# Designing a minibinder against TlpA

The site on TlpA, a thiol:disulfide interchange protein from Alphaproteobacteria, poses a mixed chemical problem. Aromatic rings, prolines and backbone groups lie alongside acidic and basic side chains. A binder must cover the greasy parts while making up for the water it strips from the polar ones.

Target sequence: MKFFTFILVFLISLPLHSYDNANKDLINNFLKNELEDFELSNEKKNISNLIFHDHEEKEVSFSNFKGKILLVNFWATWCAPCIKEMPSLDRLKSKIKGNFDVVAISVDRDGVSKVTDFFNNNKITYLERFFDIKNSIAKEIGLFGVPTSYFVNKNGEIIGYYQGDMEWDNKTVIEFINYLIKI

Starting binder, 68 residues: MKNYKIRELQYRYNDEDGNPRIFRVLYYKDDDGRYRLASLELVSHDGDDDDAPRIYNRVLRIFRRFFQ

Folding the sequences together gives this model.
């Protein structure tokens, strides 16, 4: 009669701090070398508990987006460069099939009608209409001007930002987002 | 001389009566990583035109701490 072989279970104790530092270094190298116009966030500010509103003025929490990489864009209908880039943000949302979202938040006062007309006239179809009605998010994160866009990791932490407009559905941005999704 | 990439922000300043004044802010990042103001232009407002120079100077003082 043959004896039974013991299964050896290795306890893998991954140091959480070391794992986070490795991902931080890789993200920093990508931003520095591939997206040099982006600014690194040295303070990983967590925005998960911040509240904005949809077009029906219902509360929406950033915590609803946990587990996704976010591009959080602040804009206004009175902002010419914001208007210029909005179609590229809509295309970016349509092009990435993963745990990713584009959260475009208008800082317009009483802007639901203006934003709705803009979306209809410019055939913006993938973005949702979101609003920072009381400017409370903008104050909390220290928003200077528009357009400003923030990359937010799966834990709700700001990892970097870009001030100004661009063509968001470019190859480099898409590669960066796909990288963030995988780690 | 190196040509810098000019970036644009729009900035909303609300006056004492809550009327927005919209500024076009052109700026760039120099080789040392410092933000430099290229221009500051008042492009839209709902407030009194007589206040425009005073409001402009106030906004310029705000940006002086951020731009050089």

Every structure and outcome here is computed, and none has been checked by experiment. Residues belong to the binder unless assigned to the target.

At the start, the binder's first strand pairs with the backbone of target V146, aromatic side chains gather around target F144, and basic ones meet target D37 and E39.

## Mutant 1

What do K5N in a loop and L9M and R12V in the first strand do?

Prediction: Computed binding goes down. K5 originally forms a salt bridge with target D37, L9 rests against target V146, P147 and Q163, and R12 meets target W78 and V107. The mutant cannot be placed reliably, so its contacts offer no explanation.

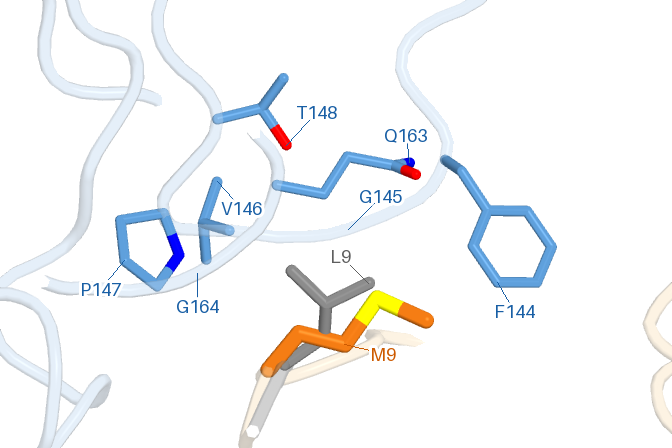
L9M, overlaid on the earlier pose near target V146, P147 and Q163, with the old side chain gray, the new one orange and target residues blue. In every panel, a dashed line is a polar contact in that particular model; some don't hold up in repeat predictions, and the text doesn't count them.

## Mutant 2

How does the binder respond to E8Y and I22L, in the first and second strands?

Prediction: The modelled interaction gets weaker. Beforehand, E8 touches target P81 and I22 touches target W78. Added bulk or altered branching may spoil the fit, but there is no dependable pose to check.

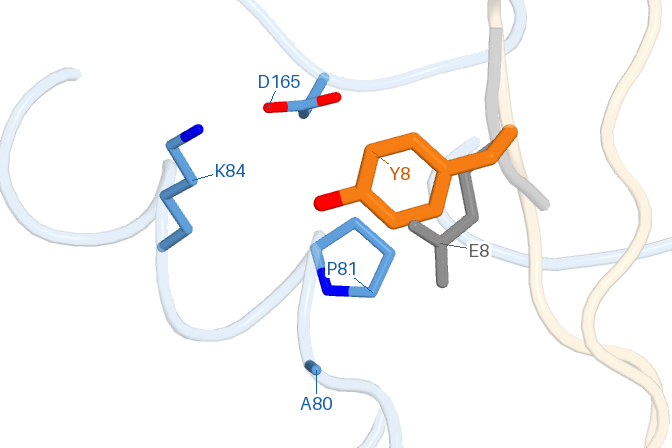
E8Y beside target A80, P81, K84 and D165.

## Mutant 3

What follows from G18E in the second strand and F63D in the helix?

Prediction: This mutant is far less likely to bind, by the model, and its placement is uncertain. G18 only grazes target R109, whereas F63 lies against target F144. Putting a charge beside that ring is a plausible cost.

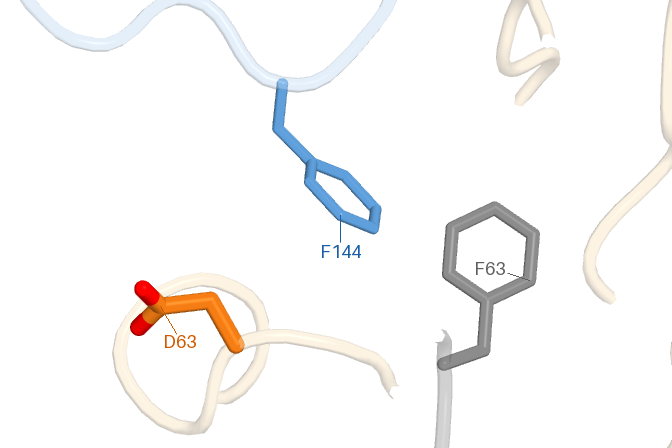
F63D, overlaid on the earlier pose, beside target F144.

## Mutant 4

What about Y35Q in the third strand with F67W in the terminal loop?

Prediction: The pair is expected to enhance affinity. Q35 keeps tyrosine's hydrogen bond to target E39 and adds one to target Q163, while W67 offers target F144 a larger ring. K5 also switches its salt bridge from target D37 to E36. Either mutation could be responsible, and both carry forward.

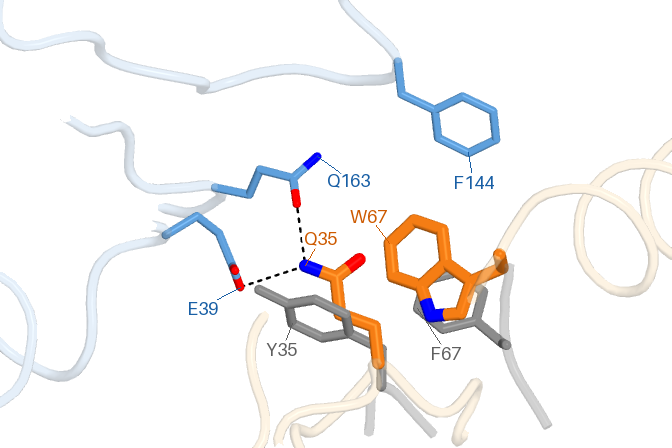
Y35Q and F67W with target E39, F144 and Q163.

## Mutant 5

How do the strand mutations E8D, N14Q and Y27R compare with the best design so far?

Prediction: The predicted effect is negative. D8 still touches target P81, Q14 gains a hydrogen bond to target R109, and R27, like the tyrosine, bonds to target Q163. Q35, however, loses its bond to that residue, so arginine may disturb its neighbours.

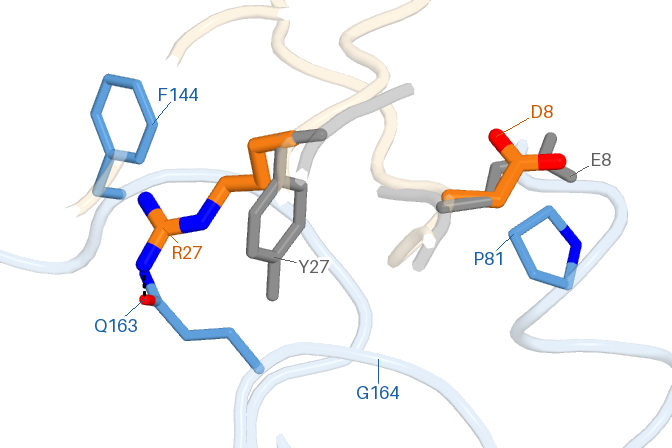
E8D and Y27R with target P81, F144 and Q163.

## Mutant 6

What happens when Y27F removes a hydroxyl from the second strand and F66Y adds one to the helix?

Prediction: Computed binding goes up sharply. F27 trades a hydrogen bond to the backbone of target Q163 for packing against that residue. Position 66, lacking a stable contact in the best design so far, now touches target F144 and hydrogen bonds to target Q163. R7 also reaches that glutamine's backbone, and K5 returns to target D37. Tyrosine seems suited to this boundary between greasy and polar surface, though the credit is shared. Both mutations stay.

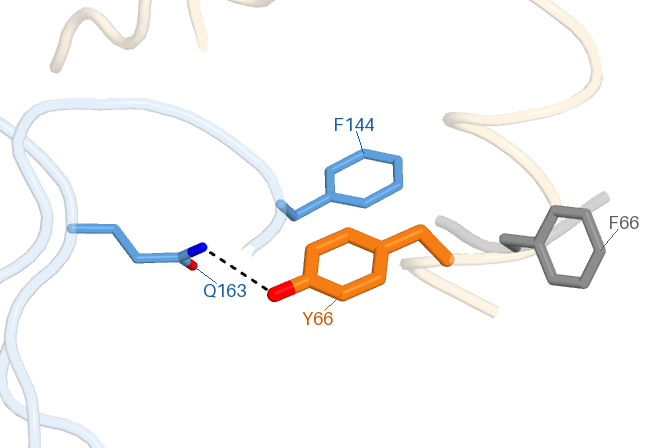
F66Y beside target F144 and Q163.

## Mutant 7

What is the effect of L9Y with F63M?

Prediction: The pair is expected to reduce affinity. M63 keeps the contact with target F144. Y9 reaches that ring too, but gives up leucine's contacts with target V146 and P147, suggesting that an aromatic ring fits this spot poorly.

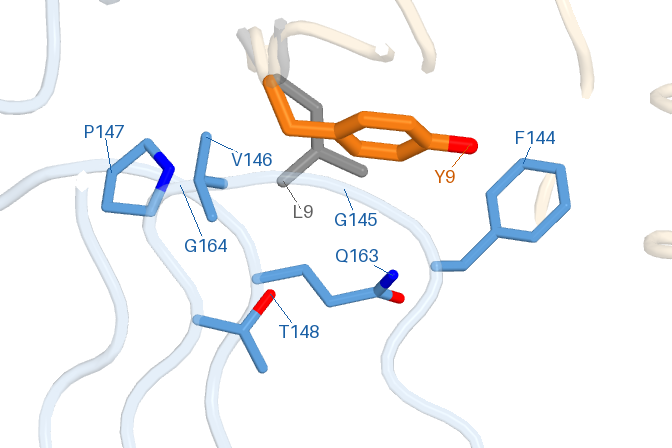
L9Y among target F144, V146, P147 and Q163.

## Mutant 8

How do I22W, K29Y and Q35R, in the second and third strands, fare?

Prediction: The modelled interaction gets much weaker. W22 still meets target W78. Y29 hydrogen bonds to target E39, but lysine's salt bridge to it is gone, as are its bonds to the target backbone at E36 and F38. R35 bonds to target Q163 instead of E39, and K5 and R7 rearrange. Disruption along the acidic loop probably contributes.

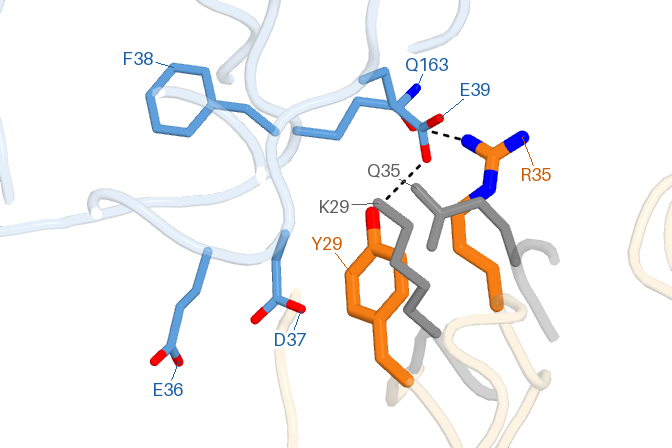
K29Y and Q35R with target E36 to E39 and Q163.

## Mutant 9

What comes of Q10M and N14D in the first strand, together with F63A?

Prediction: This mutant is more likely to bind, by the model. M10 preserves the backbone pairing with target V146 and packing against target C79 and P81, and adds target W78, a nonpolar setting that suits methionine. D14 forms a salt bridge with target R109, where asparagine had no lasting partner. These gains may outweigh A63's much lighter contact with target F144. All three carry forward.

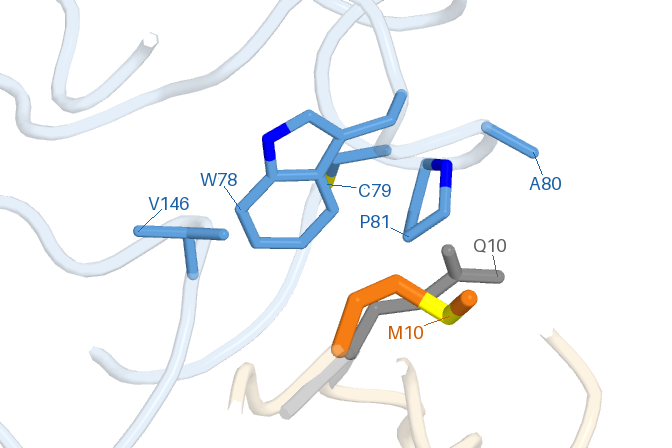
Q10M among target W78, C79, P81 and V146.

## Mutant 10

What do K5E and R7A do near the start of the chain?

Prediction: Computed binding goes down. E5 replaces a salt bridge to target D37 with a like charge. A7 loses arginine's hydrogen bonds to the target backbone at D37 and Q163, and its packing against target Y162. Both losses plausibly matter.

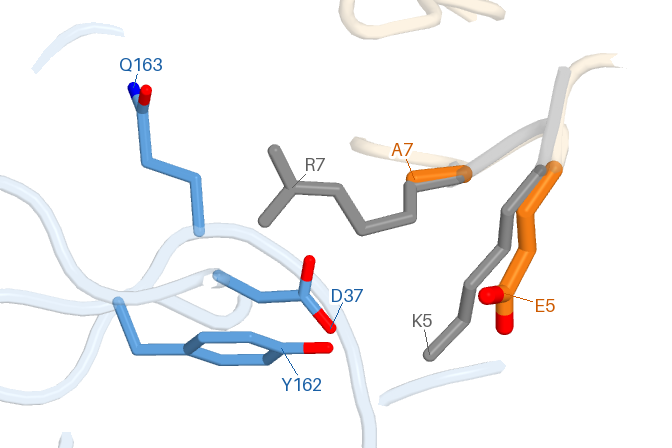
R7A and K5E with target D37, Y162 and Q163.

## Mutant 11

How does the design respond to R21W in the second strand, Q35M and the reversal W67F?

Prediction: The predicted effect is positive. Neither residue at 21 engages the target consistently, M35 gives up hydrogen bonds to target E39 and Q163, and F67 stays against target F144. L9 now reaches that ring too, but the contacts do not clearly explain the gain. All three are kept.

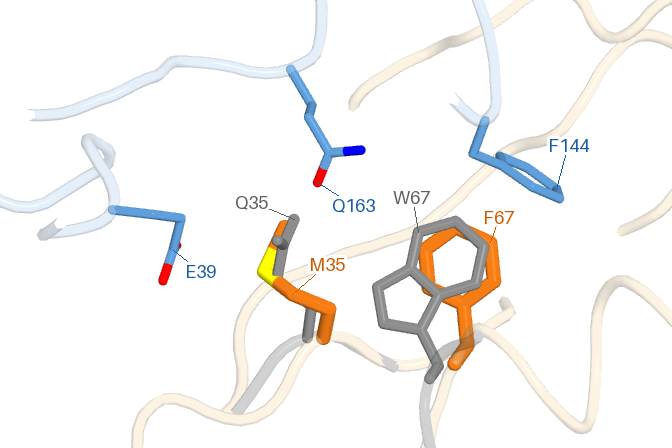
Q35M and W67F with target E39, F144 and Q163.

## Mutant 12

What results from M10K, Y66Q and F67V?

Prediction: The modelled interaction gets weaker. K10 keeps the backbone pairing but loses target P81. Q66 still touches target F144 but no longer bonds to target Q163, and V67 drops out of the interface. Thinner coverage of both nonpolar patches is a likely cause.

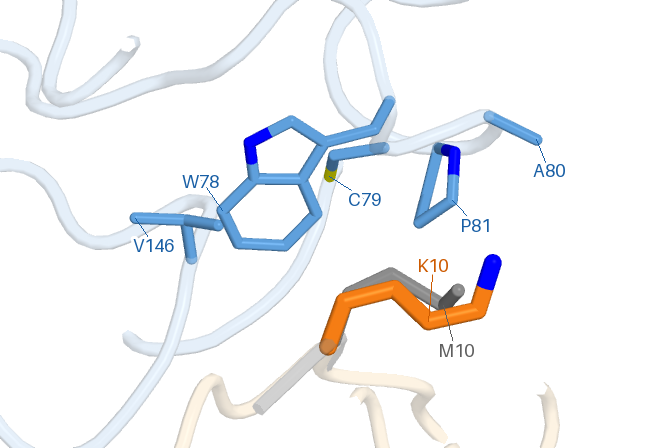
M10K among target W78, C79, P81 and V146.

## Mutant 13

What happens with R7V, L9F and G18Q?

Prediction: Computed binding goes down steeply, and the pose shifts. V7 cannot make arginine's side-chain hydrogen bonds, F9 retains only target F144, and Q18 loses glycine's backbone bond to target R109. E8 replaces M10 in pairing with target V146, suggesting that the strand slips out of register.

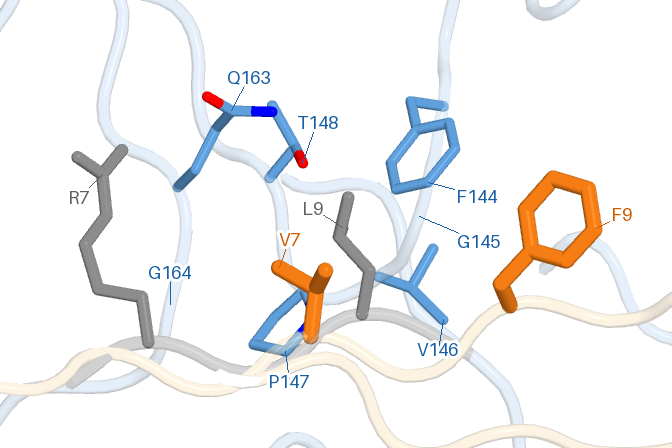
R7V and L9F near target F144, V146 and Q163, with the old binder overlaid on the new pose.

## Mutant 14

How do M10H and Y66R fare?

Prediction: Expected affinity is about unchanged, so neither is kept. H10 reproduces methionine's contacts. R66 stays against target F144 and bonds to the backbone of target G142 instead of to Q163. These substitutes appear to do comparable jobs.

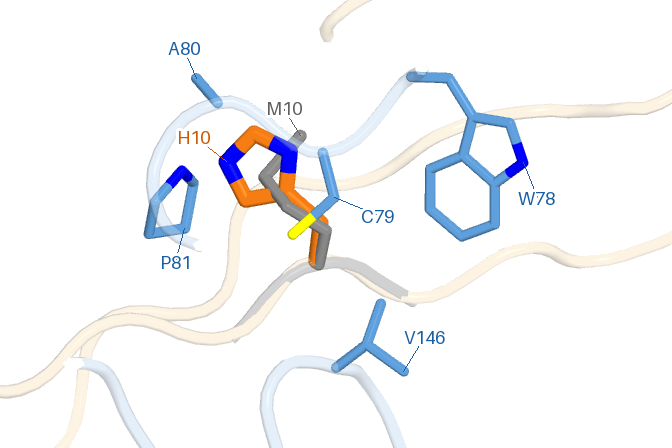
M10H among target W78, C79, P81 and V146.

## Mutant 15

What is the effect of L9M, R12E and G18E?

Prediction: Computed binding holds roughly level, and the best design so far stands. E12 keeps touching target W78 and turns a like-charge encounter with target R109 into a salt bridge, but loses the bond to target V107. M9 leaves target V146 and P147, and E18 loses the backbone bond to target R109. Gains and losses may cancel.

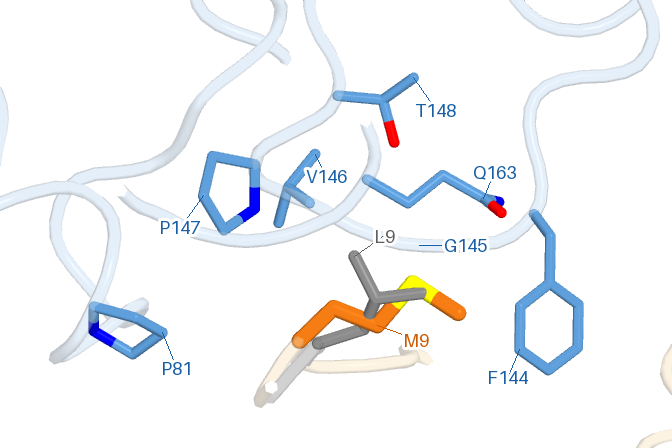
L9M among target F144, G145, V146, P147 and Q163.

## What this target wants

Mutant 11 is the overall best, with far stronger predicted binding than the start. It carries Q10M, N14D, R21W, Y27F, Y35M, F63A and F66Y.

Final sequence: MKNYKIRELMYRYDDEDGNPWIFRVLFYKDDDGRMRLASLELVSHDGDDDDAPRIYNRVLRIARRYFQ

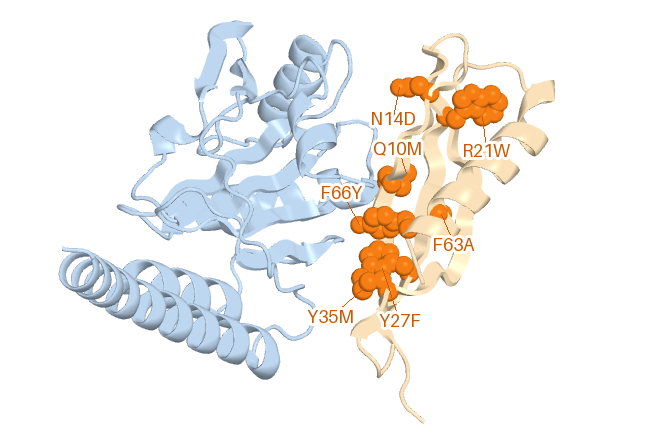
The final complex, with the target pale blue, the binder pale orange and side chains that differ from the start as orange spheres.

Because the mutations come in groups, preferences at single positions are inferences. The predictions favor a first strand paired with target V146 through position 10, where methionine, or apparently histidine, covers target W78, C79 and P81. Beside it they favor leucine at 9. Around target F144 and Q163, they favor phenylalanine at 27, an aromatic ring at 67 and a side chain at 66 that both packs and hydrogen bonds. Position 63 can be small.

At the charged edges, the predictions favor basic residues at 5, 7 and 29 facing the target's acidic loop, and an acid at 14 facing target R109. They weigh against combinations that strip those basic residues, put an aromatic ring at 9, or place lysine at 10 or aspartate at 63.